An aspartate on a short helix, flanked by two leucines, marks this site on an HTH LytTR-type domain-containing protein from Bacteroidota. The binder is a nanobody. Every structure here is predicted, and every binding outcome is computed from those structures rather than measured.

Target: METIKYIDNCPQVHVGSRKYLAPDEILHLESDLNYTQILLSNGKKILSSTTLKIIENRLMPFKNFVRINRQSVVNLDLVEKIEDQTLFLPGERKIIFSRRREKAWRNR

Starting nanobody: QWQLVESGGGLVQAGGSLRLSCTASGFTVSTYTMGWYRQTAGNEREWVAFILRSGGTTYADSVKGRFTISRDNAKNTVYLQMNSLKPEDTAVYYCAAKRFGEMEFSWGQGTPVTVSS

The two are predicted to dock like this:
């Protein structure tokens, strides 16, 4: 099973539970014990049996996904603005970048 | 060096249409998320629309159904088609490119749009 496949030159990432998603369909991933809650850009949520760490590694080649704290990976392409440590997402969602991870990101 | 040059702004009556253009040099528009922002005096820049590397588009609620973002890869240009314009759309419009890993944007100089009632 490939972790990334292409349909009509569009990448599709295996996110577990026999599901493939295009990177720009993924807004936010949140750890839920051994599962991952995936918030889609259309506002729907799905639950994956694959851990956040594993999905994060599969998303690394696209360079727009960042681990912002222990429990969250965010798609920076869909972030509307960043104020201080707060990322503003569609649907009036706000997520706070951990201080340690923000510092590491800025120093990379 | 990355450059973004906007054009197409101007004065238009309410209900009218304008098409803004943003031509990029120093990078390929299809390899980055591109967007439009707008700014009125005394306020922060407001997000308007994104076009993603895949070609997918997203819009602010205030412009959905009226504005369309698109790109022409051959011309390395991003467009904002603005229809059914309202006086509230009066602003300076900025083209933006999202750089990976920087949490910063590359900006154009802006193109003013005035919508008269």
């Amino acid at each position: 099973m490939e972790t990334i496949k292409y349909i009509d030159n569009c990448p599709q990432v295996h996110v577990g539970s026999r599901k493939y998603l295009a990177p720009d369909e993924i807004l936010h991933l949140e750890s839920d014990l051994n599962y991952t809650q995936i918030l889609l850009s259309n506002g729907k949520k799905i639950l994956s049996s694959t851990t956040l760490k594993i999905i994060e590694n599969r998303l690394m080649p696209f360079k727009n996904f960042v681990r912002i704290n222990r429990q969250s990976v965010v798609n920076l392409d869909l972030v509307e603005k960043i104020e201080d440590q707060t990322l503003f997402l569609p649907g009036e969602r706000k997520i706070i970048f951990s201080r340690r991870r923000e510092k590491a990101w800025r120093n990379r | 060096q990355w450059q973004l040059v906007e054009s197409g702004g101007g004065l238009v009556q309410a209900g009218g249409s304008l098409r803004l253009s943003c031509t990029a040099s120093g990078f390929t528009v299809s390899t980055y998320t591109m967007g439009w922002y707008r700014q009125t005096a005394g306020n922060e820049r407001e997000w308007v629309a994104f076009i993603l590397r895949s070609g997918g588009t997203t819009y602010a609620d205030s412009v959905k159904g009226r504005f369309t973002i698109s790109r022409d890869n051959a011309k390395n240009t991003v467009y904002l088609q603005m229809n059914s314009l309202k006086p509230e759309d009066t602003a300076v419009y900025y083209c933006a490119a999202k750089r990976f890993g920087e949490m910063e944007f590359s900006w154009g100089q802006g193109t003013p749009v005035t919508v008269s009632s």

Numbering is sequential along each chain, not an antibody scheme. The aspartate is the target's Asp77. Each variant is made from the running best and compared with it.

## Variant 1

Problem: What do Thr33→Val in CDR1 and Arg99→Glu in CDR3 do together?

Solution: The pair is expected to enhance affinity and is carried forward. Valine gives up threonine's hydrogen bond to target Asp77 but still rests against it, while binder Trp47 gains contact with target Pro90. Neither residue at position 99 touches the target steadily. The two mutations' effects cannot be separated.

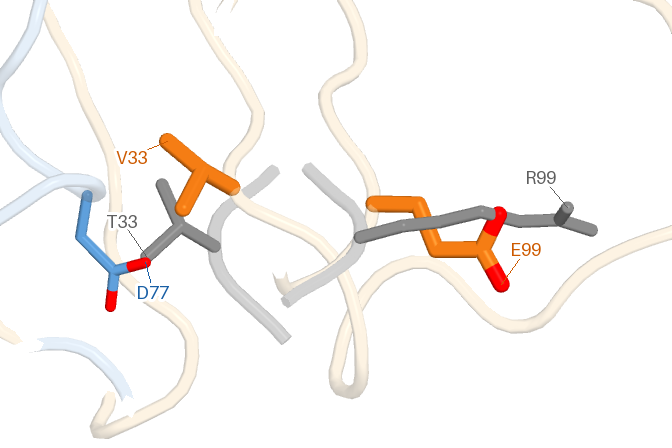
Thr33→Val and Arg99→Glu are shown with target Asp77, old side chains in gray, new in orange and target residues in blue. Throughout, dashed lines are the polar contacts of just the one model drawn; the description keeps to bonds found in a majority of the models.

## Variant 2

Problem: How does Phe100→Thr in CDR3 fare?

Solution: It is predicted to bind much more weakly. The ring lies against target loop residues Lys63 and Asn64, and without it the nanobody cannot be placed reliably. This design may depend on that packing.

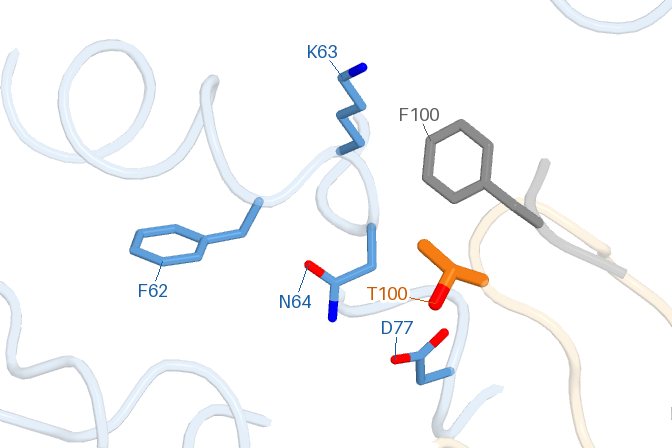
Phe100→Thr is shown with target Phe62, Lys63, Asn64 and Asp77.

## Variant 3

Problem: What follows from Met103→Trp in CDR3?

Solution: The mutation is computed to be unfavorable. Methionine meets the target's hydrophobic Leu76, Ile82 and Phe97, and tryptophan also reaches its Val79, Leu87 and Trp105. Despite those extra contacts, a flexible chain may fit better than a rigid ring.

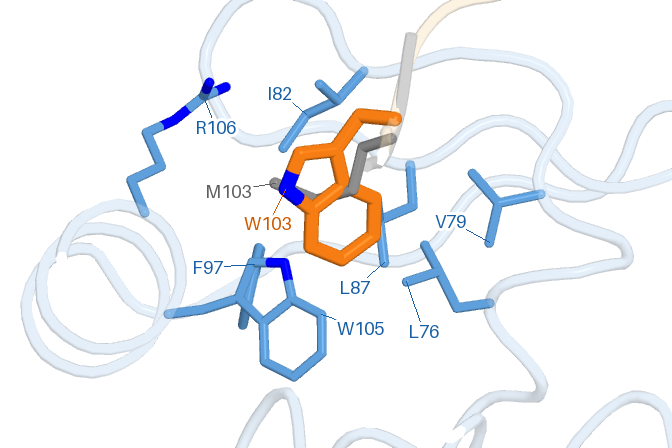
Met103→Trp is shown with target residues including Leu76, Ile82, Phe97 and Trp105.

## Variant 4

Problem: What is the effect of Phe105→Ile in CDR3?

Solution: It is expected to reduce affinity sharply. The phenylalanine only grazes target Val79 and Glu80, yet the variant has no dependable binding orientation. Such light contacts do not explain the loss.

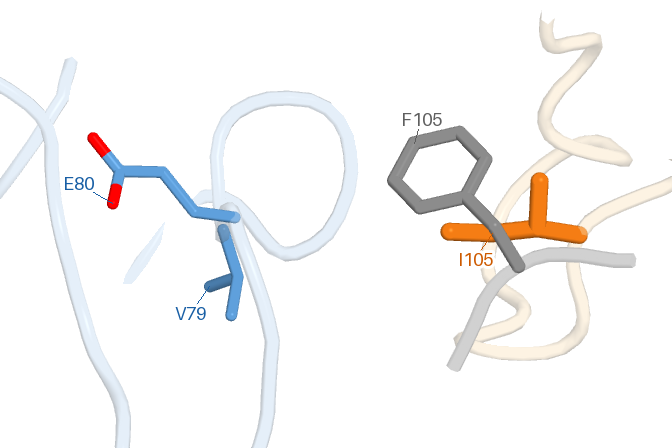
Phe105→Ile is shown with target Val79 and Glu80.

## Variant 5

Problem: How does Gly56→Phe in CDR2 compare?

Solution: Predicted to bind far more tightly, it becomes the running best. Glycine hardly reaches target Asp24, whereas the ring covers both Asp24 and Ser41, probably burying more surface. Binder Gly101 gains a backbone hydrogen bond to target Asp77, and binder Phe100 loses its packing against target Lys63 and Asn64.

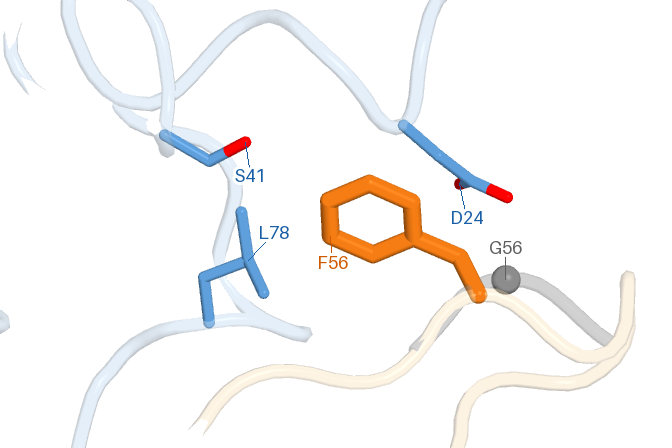
Gly56→Phe is shown with target Asp24, Ser41 and Leu78.

## Variant 6

Problem: What does Phe105→Ser in CDR3 do?

Solution: It is computed to be strongly unfavorable. With small, polar serine replacing the ring that brushes target Val79 and Glu80, no reliable complex emerges. The ring may support CDR3's own shape.

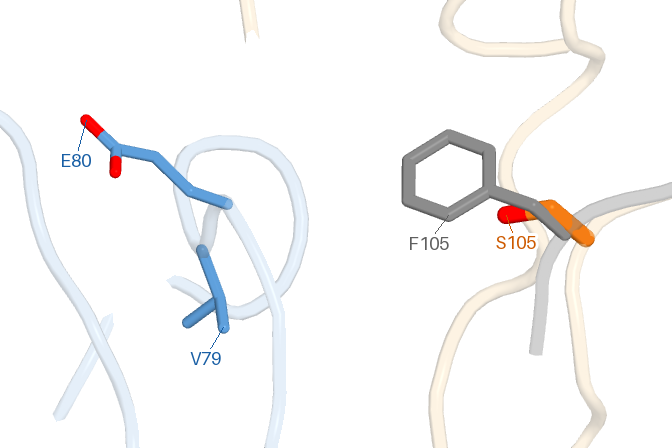
Phe105→Ser, laid onto the earlier design's pose, is shown with target Val79 and Glu80.

## Variant 7

Problem: What happens with Glu104→Gln plus Phe105→Ile in CDR3?

Solution: This variant is predicted to bind more weakly. Neutral glutamine loses glutamate's salt bridge to target Arg106, and isoleucine skims only target Glu80. Binder Lys98 gains a hydrogen bond to the backbone of target Asp77, apparently too little to compensate.

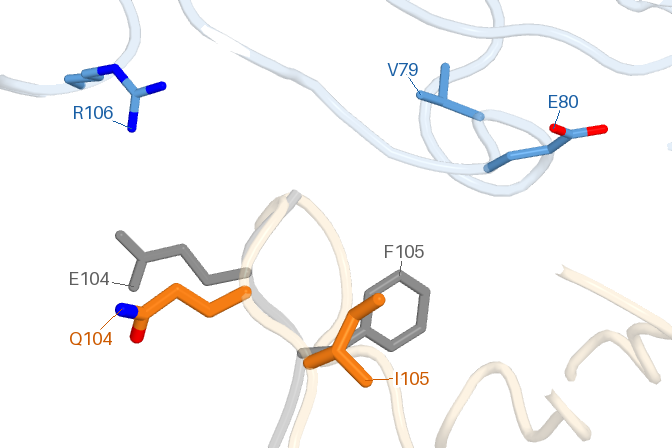
Glu104→Gln and Phe105→Ile are shown with target Val79, Glu80 and Arg106.

## Variant 8

Problem: How does Phe105→Ile alone affect the present running best?

Solution: It is expected to reduce affinity greatly. Binder Lys98 gains the same hydrogen bond, but binder Met103 leaves target Phe97, and the bridge to target Arg106 breaks although the glutamate remains. This suggests that the ring positions its CDR3 neighbors.

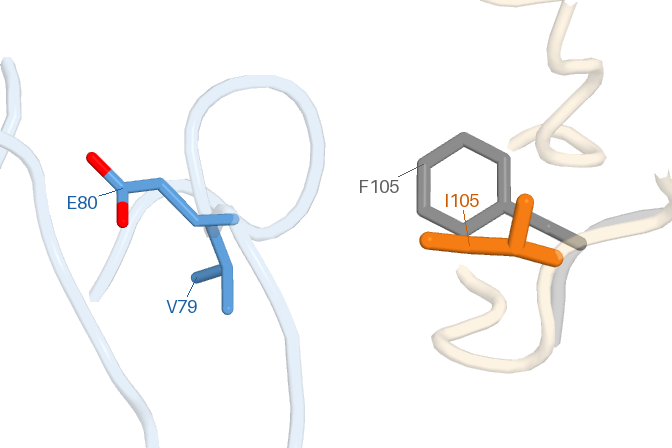
Phe105→Ile is shown beside target Val79 and Glu80.

## Variant 9

Problem: What comes of Gly101→Ala in CDR3?

Solution: Predicted affinity is essentially unchanged, and glycine stays. Alanine keeps the backbone hydrogen bond to target Asp77, adds others to target Trp105 and Arg108, and touches target Asn64. Losses elsewhere, including binder Phe50's contact with target Glu80, may offset these gains.

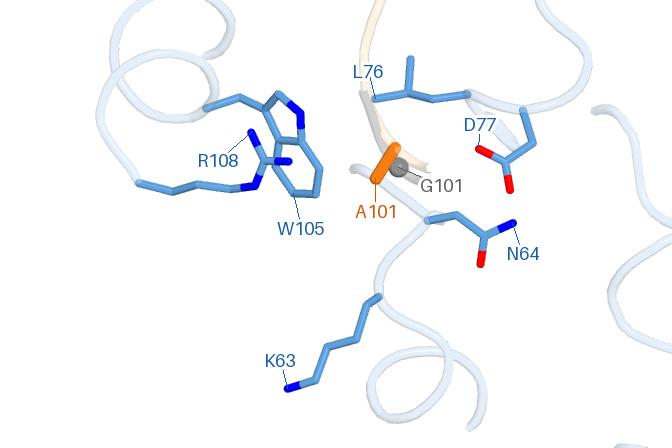
Gly101→Ala is shown with target residues including Asn64, Asp77, Trp105 and Arg108.

## Variant 10

Problem: How does Phe56→Leu in CDR2 fare?

Solution: Leucine is computed to be unfavorable. It holds the contact with target Asp24 but loses target Ser41, so hydrophobic character without the ring's reach seems insufficient.

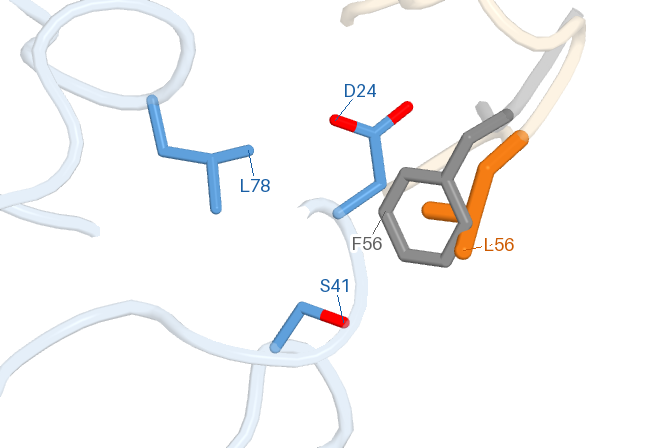
Phe56→Leu is shown with target Asp24, Ser41 and Leu78.

## Variant 11

Problem: What does Phe56→Thr do at the same position?

Solution: The variant is predicted to bind far more weakly. Threonine touches and hydrogen-bonds to target Asp24 but misses target Ser41. CDR3 contacts also shift, and binder Glu104 loses its salt bridge. The new hydrogen bond appears a poor substitute for broad packing.

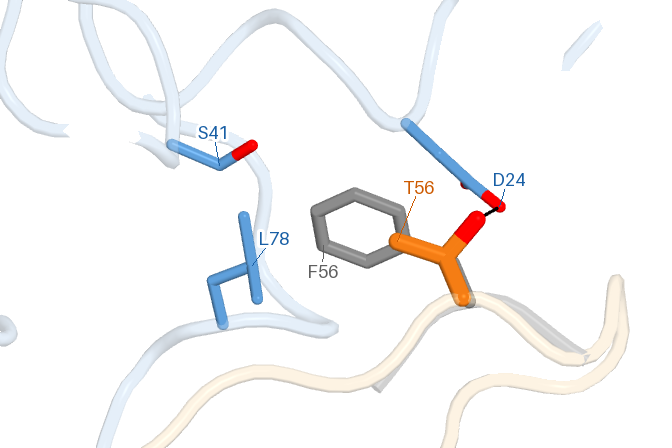
Phe56→Thr is shown with target Asp24, Ser41 and Leu78.

## Variant 12

Problem: How does Phe100→Thr in CDR3 affect the present running best?

Solution: Now it is expected to enhance affinity, and it is kept. Here the ring only brushes target Phe62, Lys63 and Asp77, while threonine hydrogen-bonds to Asp77. Among other shifts, binder Phe56 reaches target Glu25. The only sequence difference from variant 2 is Phe56, which plausibly anchors the nanobody and makes the ring at 100 dispensable.

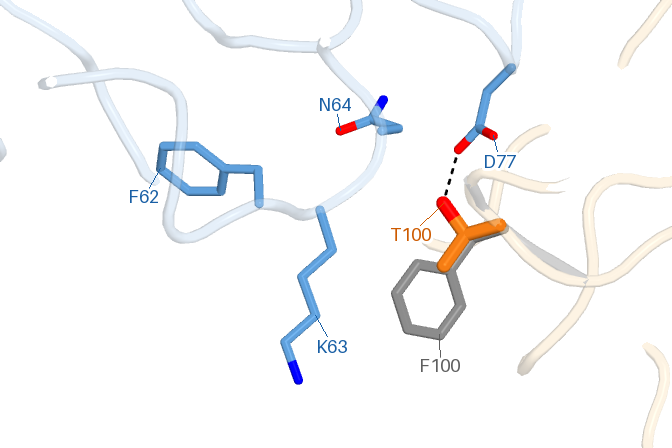
Phe100→Thr is shown beside target Phe62, Lys63, Asn64 and Asp77.

## Variant 13

Problem: What do Val33→His in CDR1 and Leu52→Tyr in CDR2 do together?

Solution: They are computed to be highly unfavorable. Both original residues sit against target Asp77, with leucine also meeting target Asp24 and Leu78. The variant's placement is uncertain. Larger, more polar rings may fit badly here, but neither can be blamed alone.

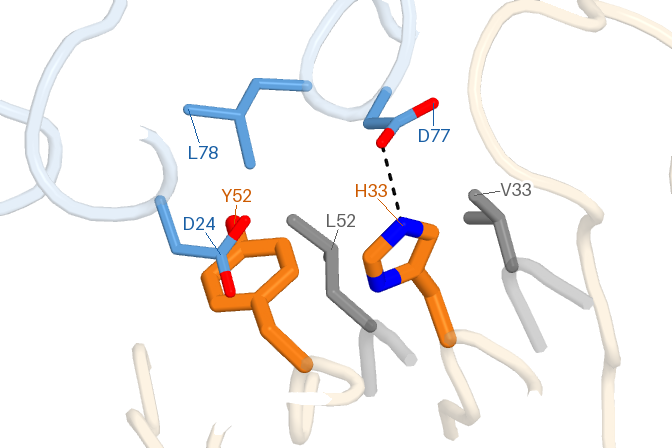
Val33→His and Leu52→Tyr are shown with target Asp24, Asp77 and Leu78.

## Variant 14

Problem: What follows from Phe50→Trp in CDR2?

Solution: Tryptophan is expected to reduce affinity substantially. It retains contact with target Leu78 but trades packing against target Val79 for a hydrogen bond to that residue's backbone. The smaller ring probably suits this nonpolar patch better.

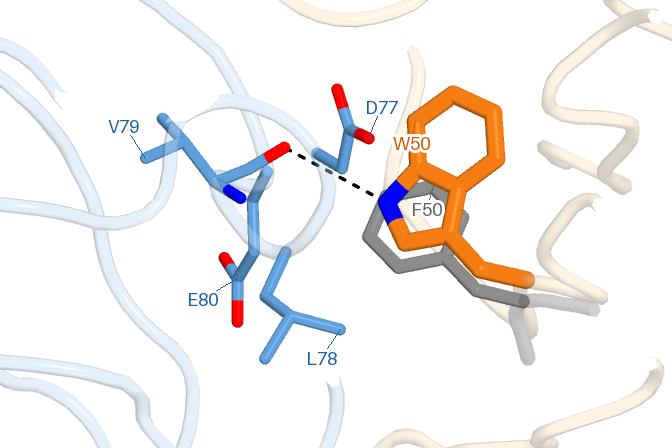
Phe50→Trp is shown with target Asp77, Leu78, Val79 and Glu80.

## Variant 15

Problem: What happens with Leu52→His in CDR2 plus Thr100→Asn in CDR3?

Solution: The result is predicted to bind much more weakly. Both replaced residues contact target Asp77, leucine by packing and threonine by a hydrogen bond. Disturbing either could matter, but no trustworthy complex is available to show how.

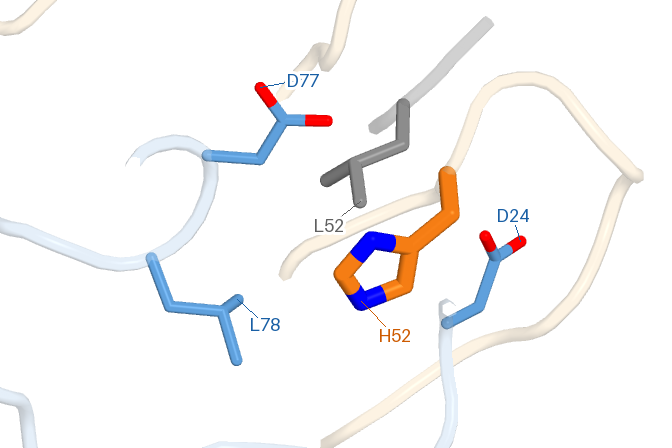
Leu52→His is shown with target Asp24, Asp77 and Leu78.

## Variant 16

Problem: How does Phe56→Tyr in CDR2 compare?

Solution: It is computed to be about neutral, so phenylalanine stays. Both rings lie against target Asp24 and Glu25. Tyrosine replaces packing against target Ser41 with a hydrogen bond, seemingly an even trade.

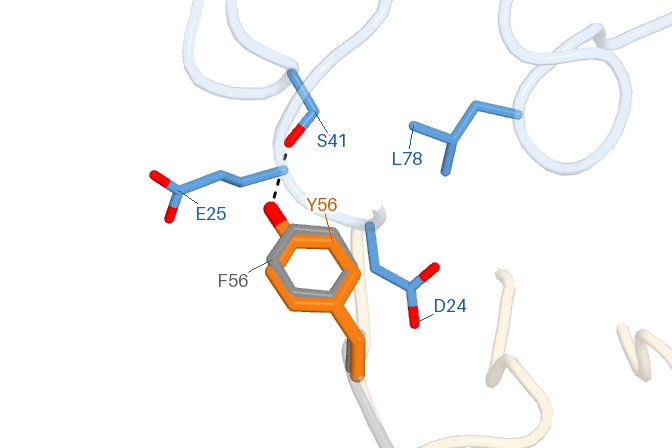
Phe56→Tyr is shown with target Asp24, Glu25, Ser41 and Leu78.

## What the predictions favor

The overall best is variant 12, carrying Thr33→Val, Gly56→Phe, Arg99→Glu and Phe100→Thr. It is predicted to bind far more tightly than the start, with a confidently modelled interface.

Final nanobody: QWQLVESGGGLVQAGGSLRLSCTASGFTVSTYVMGWYRQTAGNEREWVAFILRSGFTTYADSVKGRFTISRDNAKNTVYLQMNSLKPEDTAVYYCAAKETGEMEFSWGQGTPVTVSS

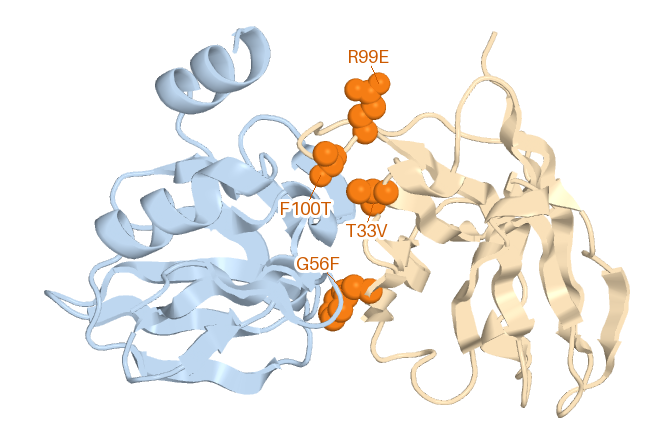
The final complex shows the target in pale blue and the binder in pale orange, with side chains that differ from the start as orange spheres.

The predictions favor surrounding target Asp77 with compact side chains: binder Val33 and Leu52 for packing and, once Phe56 is present, Thr100 for a hydrogen bond. Binder position 56 does best with phenylalanine or tyrosine spanning target Asp24, Glu25 and Ser41.

On the target's hydrophobic surface, they favor binder Phe50 against target Leu78 and Val79, and flexible Met103 against target Leu76, Ile82 and Phe97. Glycine or alanine serves at binder position 101. The binder's Glu102 and Glu104 pair with target Arg108 and Arg106, though neither is tested alone.

The predictions argue against tryptophan at binder positions 50 or 103, smaller nonaromatic residues at 56, and the paired mutations that put polar rings at 52. They also favor keeping binder Phe105, however little it touches the target.